The binder, a nanobody, covers a patch of strands, loops and helix on a bacterial DUF370 domain-containing protein. Hydrophobic side chains lie there among charged groups and exposed backbone.

Target sequence: MFLHLGADMVVPLRDVISITDLKSAQSGINSEFLKKMRDEKRIFDISENDPKSFIITTNKVYLSAISSLTLKKRAGHFQIYENI

Starting nanobody: DVQLVESGGGLVQAGGSLRLSCAASGFTISDYNMYWGRQAPGKGREWVSGIPSDGDGTAYASSVKGRFTISRDNAKNTLYLQMNNLKPEDTALYYCARDKENSDSYYGNEGVHWGQGTQVTVSS

Computed backbone of the complex, before any changes:
């Protein structure tokens, strides 16, 4: 099971920890976390200059042009197939 | 002291190929996410491709998917862009880029160091 993040990038769904809207990431605790990850070079930007969401995985953080709502729907579809 | 010097651009006929190089100095390219971007006349800079610091996965804009390949040679500290099946709409100044240290930007021009660029012109 894979989640398509845009820009021809897919990740194993089991590696996805969270999917966060970029607007909510601009304030509060999420902003400080993302700044730290950026400073540590742990954010791979695949947003094609139109960032909408952050995807945290076990390997790295992605900045994607696909909305968090769309990505969550895709992940929920795969989760349905993986449940009993 | 960070320098990115692109080369390999030129004039090519539609359907042709070019290989761009980006020689990096002042840093080790395998420590950073690296990118290619381009700027067509009268347009803003467009993201083209990226390779993460760990080399695990490459990303491409939909307009170049299947035609362009990003790669690097860590021993030569050099980033590459193999461009195949070139089209007139690929005509642009091509830049390589590195993530900035301690950046507040989440995207684009504010979050990267850019090279000077190499011109690619594709004639029909």
């Amino acid at each position: 099971m894979f989640l398509h993040l845009g820009a021809d990038m897919v990740v194993p769904l089991r590696d996805v920890i969270s999917i966060t809207d970029l607007k909510s990431a601009q304030s509060g605790i999420n902003s400080e976390f993302l700044k730290k990850m950026r400073d540590e070079k742990r954010i791979f930007d695949i947003s094609e200059n139109d960032p909408k969401s952050f995807i945290i995985t076990t390997n790295k953080v992605y900045l994607s042009a696909i909305s968090s709502l769309t990505l969550k729907k895709r992940a929920g579809h795969f989760q349905i197939y993986e449940n009993i | 002291d960070v320098q990115l010097v692109e080369s390999g651009g030129g004039l090519v006929q539609a359907g042709g190929s070019l290989r761009l190089s980006c020689a990096a100095s002042g840093f080790t390219i395998s420590d950073y996410n690296m990118y290619w971007g381009r700027q067509a006349p009268g347009k803003g800079r467009e993201w083209v491709s990226g390779i993460p610091s760990d080399g695990d996965g490459t990303a491409y804009a939909s307009s170049v998917k299947g035609r362009f390949t990003i790669s690097r040679d860590n021993a030569k500290n050099t980033l590459y862009l193999q461009m195949n099946n070139l089209k007139p709409e690929d005509t642009a100044l091509y830049y390589c880029a590195r993530d900035k240290e301690n950046s507040d930007s989440y995207y684009g021009n504010e979050g990267v160091h850019w090279g000077q660029g190499t011109q690619v012109t594709v004639s029909s």

All structures and changes in binding described here are computed, not measured. Numbering runs sequentially along each chain, and residues belong to the binder unless marked as the target's. Each mutant is made from and compared with the baseline, the best design so far.

## P52->L

Problem: P52 in CDR2 rests against target F44 and K60. What does leucine do there?

Solution: It ranks far worse, with no reliable pose. The larger side chain may fit poorly where the compact ring sits.

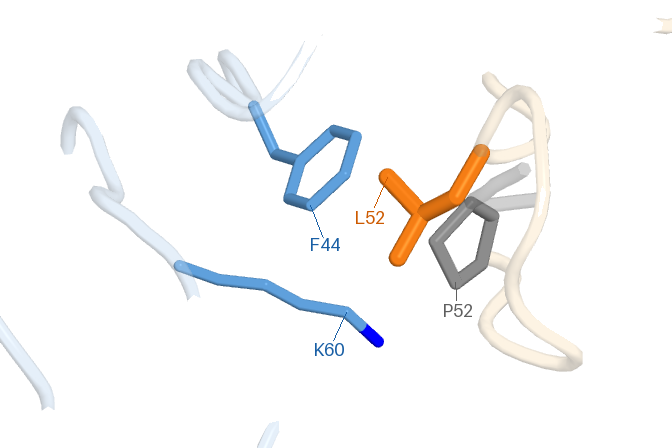
P52->L beside target F44 and K60, with the old side chain gray, the new one orange and target residues blue. These views use one predicted model apiece and draw its polar contacts as dashes; a bond that most other predictions lack is treated as absent in the text.

## N33->I/S53->W/T58->Y/N102->H

Problem: N33 in CDR1 hydrogen-bonds to the target's I43 backbone and touches its F44. S53 and T58 in CDR2 and N102 in CDR3 only graze the surface. How do these bulkier replacements fare?

Solution: They come out far behind in the prediction, and the binder cannot be placed confidently. Isoleucine cannot make asparagine's hydrogen bond, but no single change can be blamed.

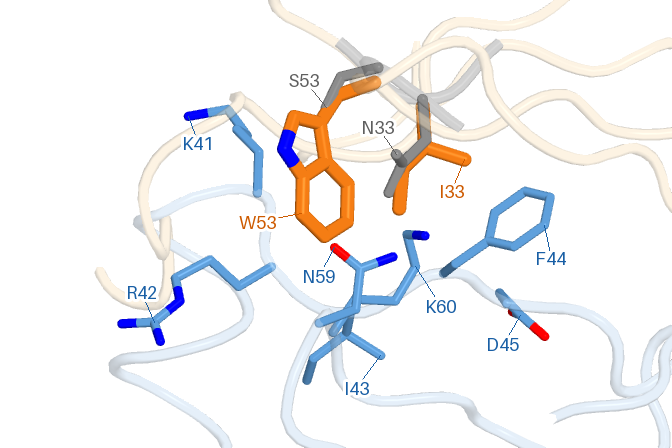
S53->W and N33->I, overlaid on the earlier pose near target K41, I43, F44 and K60.

## P52->N

Problem: Can polar asparagine take proline's place against target F44 and K60?

Solution: The change is predicted to be very damaging and leaves no dependable pose. Since leucine also fares badly, proline's shape or rigidity probably matters more than polarity.

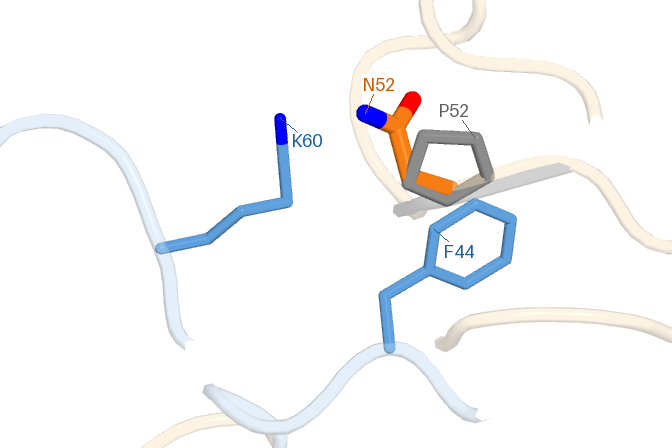
P52->N, overlaid on the earlier pose beside target F44 and K60.

## D99->E

Problem: D99 in CDR3 just brushes target I43. What follows from lengthening it by one carbon?

Solution: The mutant ranks better and becomes the baseline. E99 lies against target K41, plausibly because the longer acid reaches toward that positive residue. Framework W47 gains a hydrogen bond to the target's D45 backbone, while contacts with target N59 and L34 drop away.

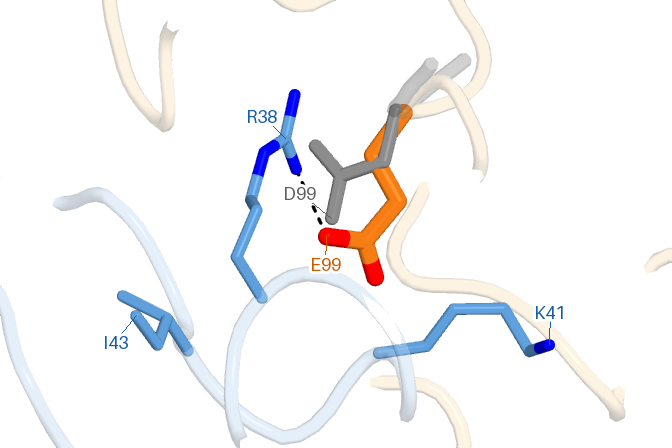
D99->E with target R38, K41 and I43.

## Y32->D/G50->S/I51->P/Y106->L

Problem: Y32 in CDR1 touches target K41, while G50 and I51 in CDR2 skim target F44. Y106 in CDR3 hydrogen-bonds to the target's Q26 and nestles against its R38, I43 and F54. What if all four change?

Solution: The set is predicted to be strongly deleterious, with no trustworthy pose. Lost aromatic packing or a backbone strained by proline could each contribute.

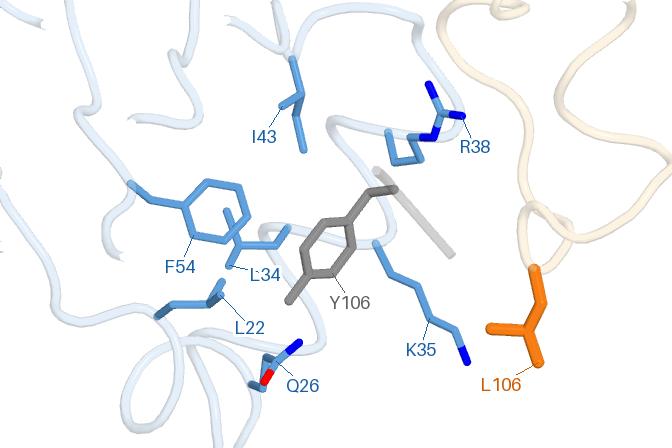
Y106->L, overlaid on the earlier pose among target Q26, R38, I43 and F54.

## D31->E/Y32->W/S53->W/Y107->K

Problem: Y32 leans on target K41, which D31 in CDR1 and S53 scarcely reach. Y107 in CDR3 hydrogen-bonds to the target's Q26 and covers its P51 and L63. How does this combination rank?

Solution: It comes out far ahead in the prediction, and all four changes carry forward. W53 lies against target R42 and K60, W32 keeps the contact with target K41, E31 stays marginal, and K107 has no stable partner. D56 gains a backbone hydrogen bond with target K60 and Y106 reaches target L63, though W47 loses its hydrogen bond and E99 and E101 release target K41. The broad W53 ring may suit the long stems of arginine and lysine, but its contribution is not isolated.

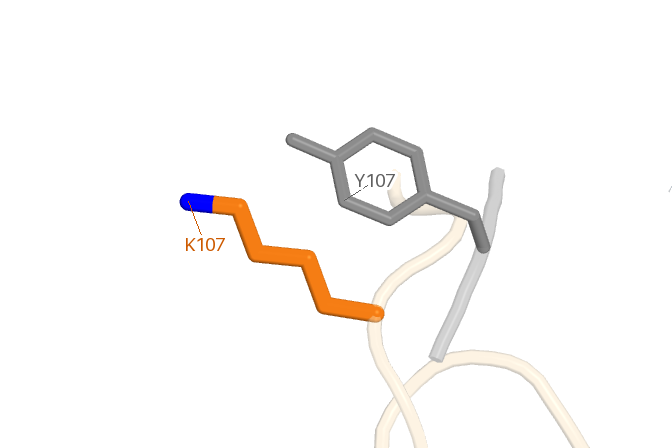
Y107->K, with the old binder overlaid on the new pose and no target residue close enough to draw.

## P52->V

Problem: P52 still meets target F44 and K60. Will valine, close to it in size, serve?

Solution: Valine ranks far worse. It keeps both contacts, but W53 and D56 lose theirs with target K60. Proline may therefore hold the loop in shape for its neighbours.

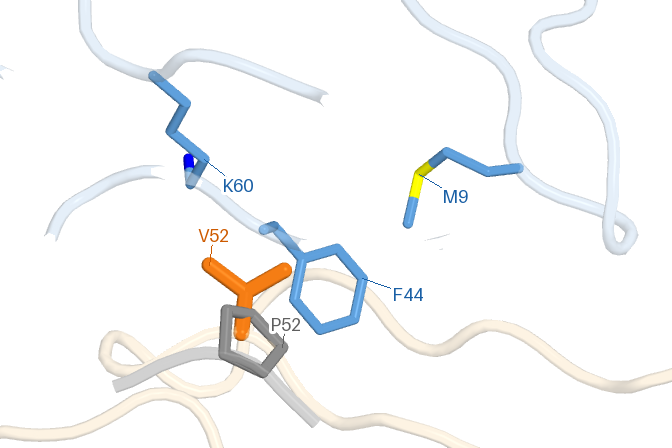
P52->V with target M9, F44 and K60.

## D56->I

Problem: D56 in CDR2 makes a backbone hydrogen bond with target K60. Does swapping its charge for a hydrophobic group matter?

Solution: The change is predicted to be neutral, and the baseline stays. I56 retains the bond, which suggests that the charge is dispensable.

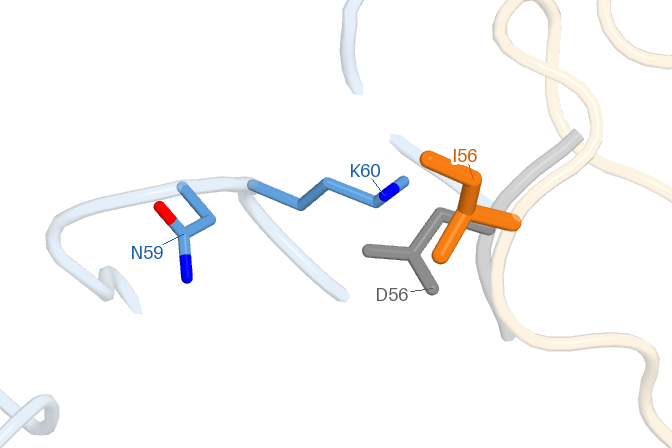
D56->I beside target N59 and K60.

## Y35->M

Problem: Y35 in CDR1 lies against target F44 and D45 and hydrogen-bonds to the latter's backbone. Can methionine stand in?

Solution: It ranks worse. M35 makes no lasting contact, although E99 gains a salt bridge with target R38. The missing ring and hydroxyl probably explain the decline.

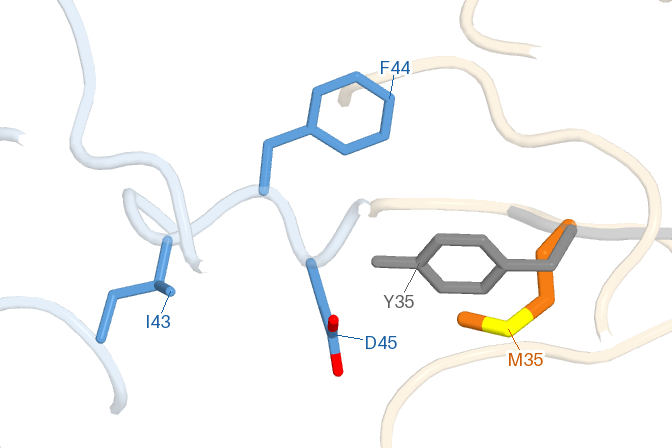
Y35->M with target I43, F44 and D45.

## W32->L/Y35->D/I51->F/A59->L

Problem: W32 touches target K41, Y35 engages target F44 and D45, and I51 hardly meets the surface. A59 in CDR2 sits against target F44 and I46. What does replacing them together do?

Solution: It is predicted to be very damaging, and no convincing pose emerges. An acid near target D45, or crowding at position 59, might be responsible, but the effects cannot be separated.

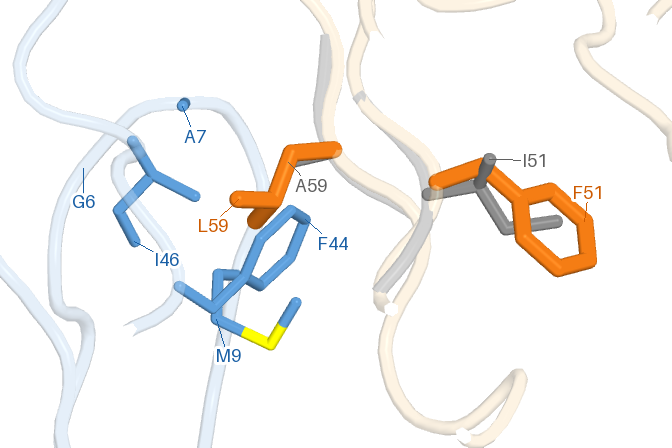
A59->L and I51->F, overlaid on the earlier pose near target A7, M9, F44 and I46.

## S103->A

Problem: S103 in CDR3 lightly touches target R38. What is its hydroxyl worth?

Solution: Its removal is predicted to be tolerated, without displacing the baseline. A103 has no persistent contact, so the hydroxyl seems to add little.

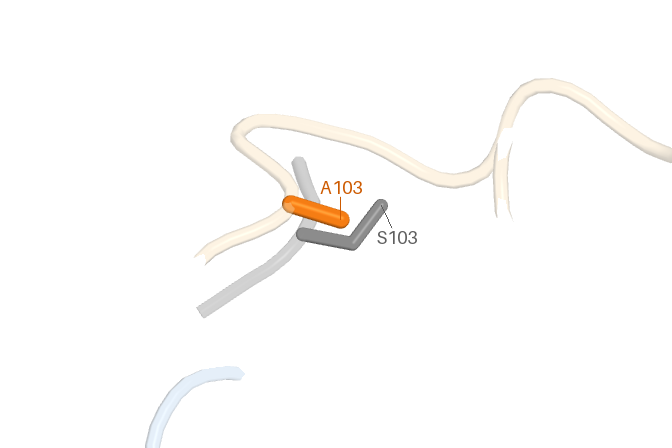
S103->A, with no target residue near enough to draw.

## N33->L

Problem: N33 bonds to the target's I43 backbone and contacts its F44. How does similarly shaped leucine compare?

Solution: It comes out far behind in the prediction, without a reliable pose. Leucine lacks the amide, and probably leaves target backbone without a polar partner.

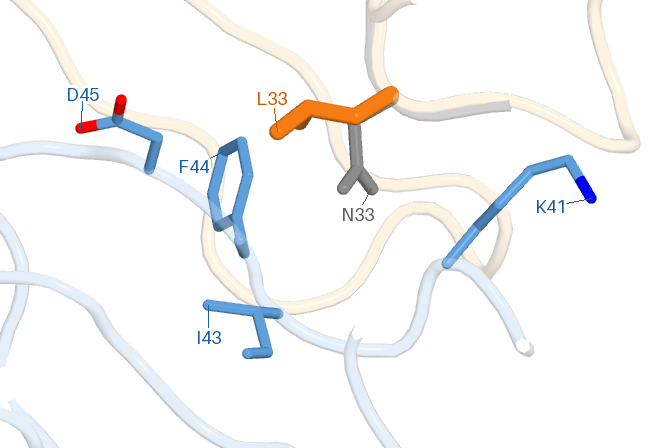
N33->L, overlaid on the earlier pose near target K41, I43, F44 and D45.

## D56->W

Problem: What happens when D56, with its backbone bond to target K60, becomes tryptophan?

Solution: The mutant ranks far worse. The bond disappears, and W56 only grazes that lysine. Because isoleucine is tolerated in the prediction, bulk is a likelier cause than lost charge.

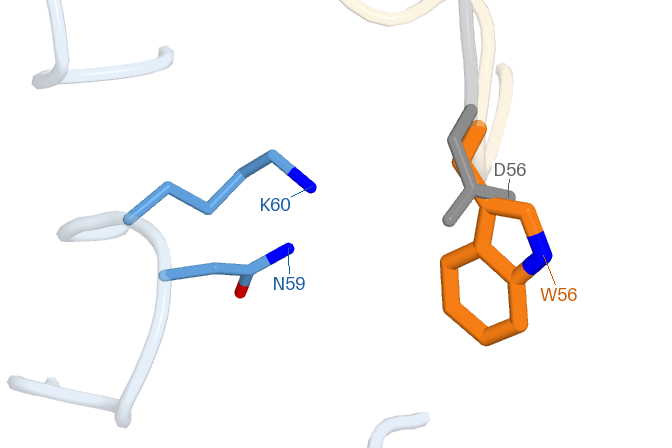
D56->W beside target N59 and K60.

## G50->K

Problem: G50 has only a glancing contact with target F44. What does adding a long side chain bring?

Solution: The change is predicted to be deleterious. K50 contacts the target's F44 and bonds to its D45 backbone, but Y35 loses its hold on both. Lysine apparently displaces a better partner.

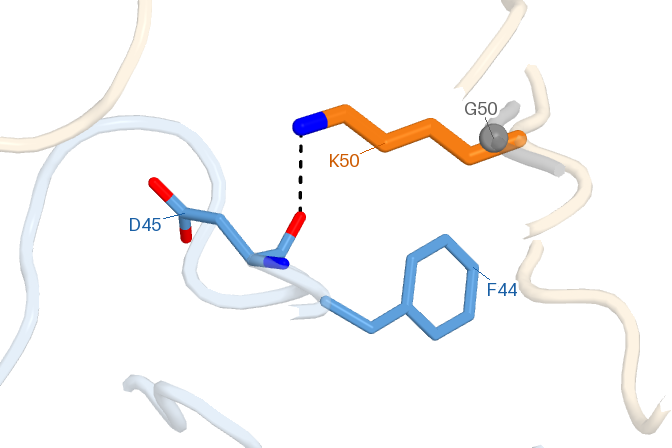
G50->K with target F44 and D45.

## I51->A/D56->E/T58->N/N102->R

Problem: I51, T58 and N102 skim target F44, M9 and D39 respectively, while D56 bonds to target K60. How does this set fare?

Solution: It ranks far worse. All four new residues make only faint contact, the bond at position 56 is gone, P52 leaves target K60, and Y106 leaves target L63. CDR2 may shift, though the contacts do not reveal which change is responsible.

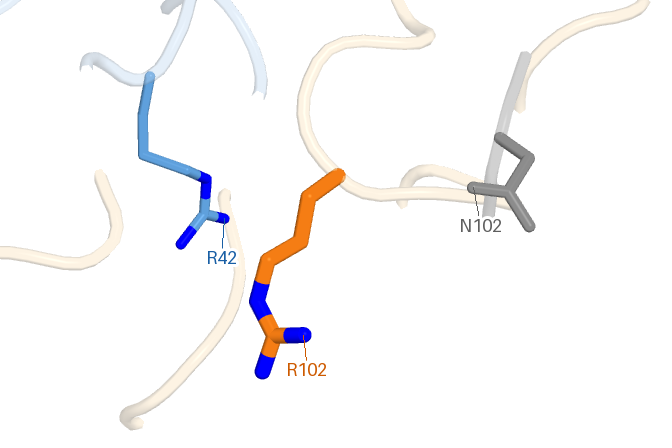
N102->R near target R42, with the old binder overlaid on the new pose.

## Y106->I

Problem: Y106 now hydrogen-bonds to target R38 and fits against it and target I43, F54 and L63. Does isoleucine suit this largely hydrophobic spot?

Solution: It comes out behind in the prediction. I106 touches target L22, Q26 and L34 instead, presumably lacking the reach and hydroxyl to keep tyrosine's partners.

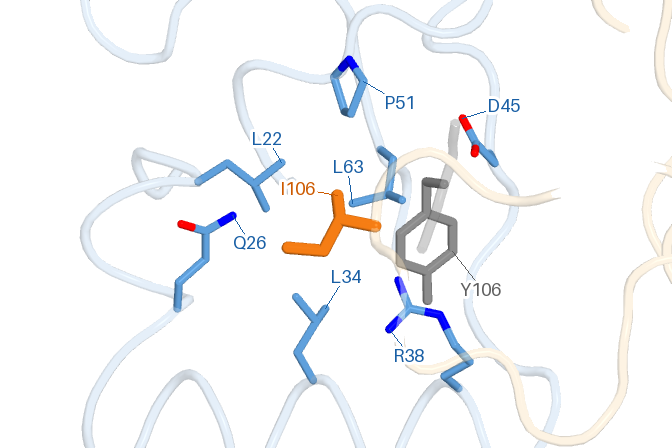
Y106->I among target L22, Q26, L34, R38 and L63.

## D54->Y

Problem: D54 in CDR2 forms a salt bridge with target K60. Is an aromatic ring a fair trade?

Solution: The trade is predicted to be severely damaging, and the binder's placement becomes uncertain. Losing the charge pair is a likely cause, perhaps compounded by bulk.

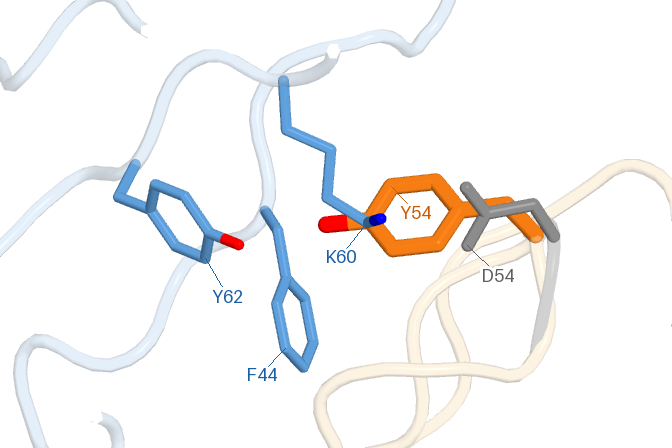
D54->Y, overlaid on the earlier pose near target F44, K60 and Y62.

## G108->F

Problem: G108 in CDR3 scarcely meets target N49. What does a phenyl ring do here?

Solution: It is predicted to be beneficial and joins the baseline. F108 rests on target D45 and N49, with a backbone hydrogen bond to the latter. W47 bonds again to the target's D45 backbone and touches its I46, while S105 gains a backbone bond with target R38. The ring probably fills space that glycine leaves empty.

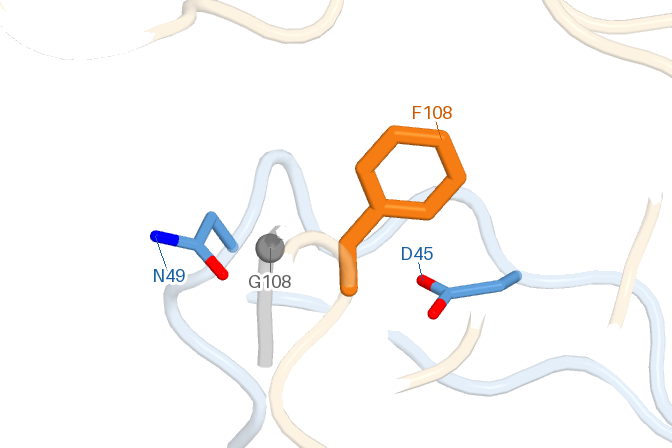
G108->F beside target D45 and N49.

## What the target wants

The best design carries D31->E/Y32->W/S53->W/D99->E/Y107->K/G108->F and ranks far better than the start, with a confidently predicted interface.

Final sequence: DVQLVESGGGLVQAGGSLRLSCAASGFTISEWNMYWGRQAPGKGREWVSGIPWDGDGTAYASSVKGRFTISRDNAKNTLYLQMNNLKPEDTALYYCAREKENSDSYKFNEGVHWGQGTQVTVSS

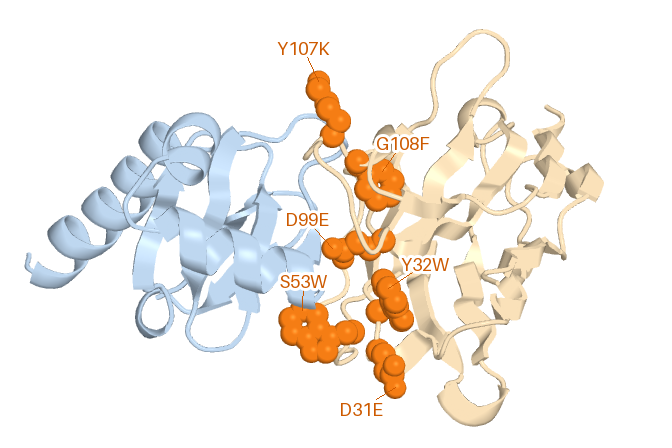
The whole final complex, with the target pale blue, the binder pale orange and side chains that differ from the start as orange spheres.

The predictions favor surrounding target F44 with side chains that pack while bonding to nearby backbone, namely the amide of N33 and the phenol of Y35. Around target K60, they favor rigid P52 and acidic D54, with W53 supported only as part of a combination. In CDR3, they favor the longer acid E99 beside target K41, aromatic Y106 against target R38, F54 and L63, and aromatic F108 over target D45 and N49.

There is some freedom, since isoleucine at 56 and alanine at 103 make little predicted difference. The changes to avoid are replacing P52, making N33 hydrophobic, trading the D54 charge for a ring, removing the rings of Y35 or Y106, and crowding positions 50 or 56 with large side chains.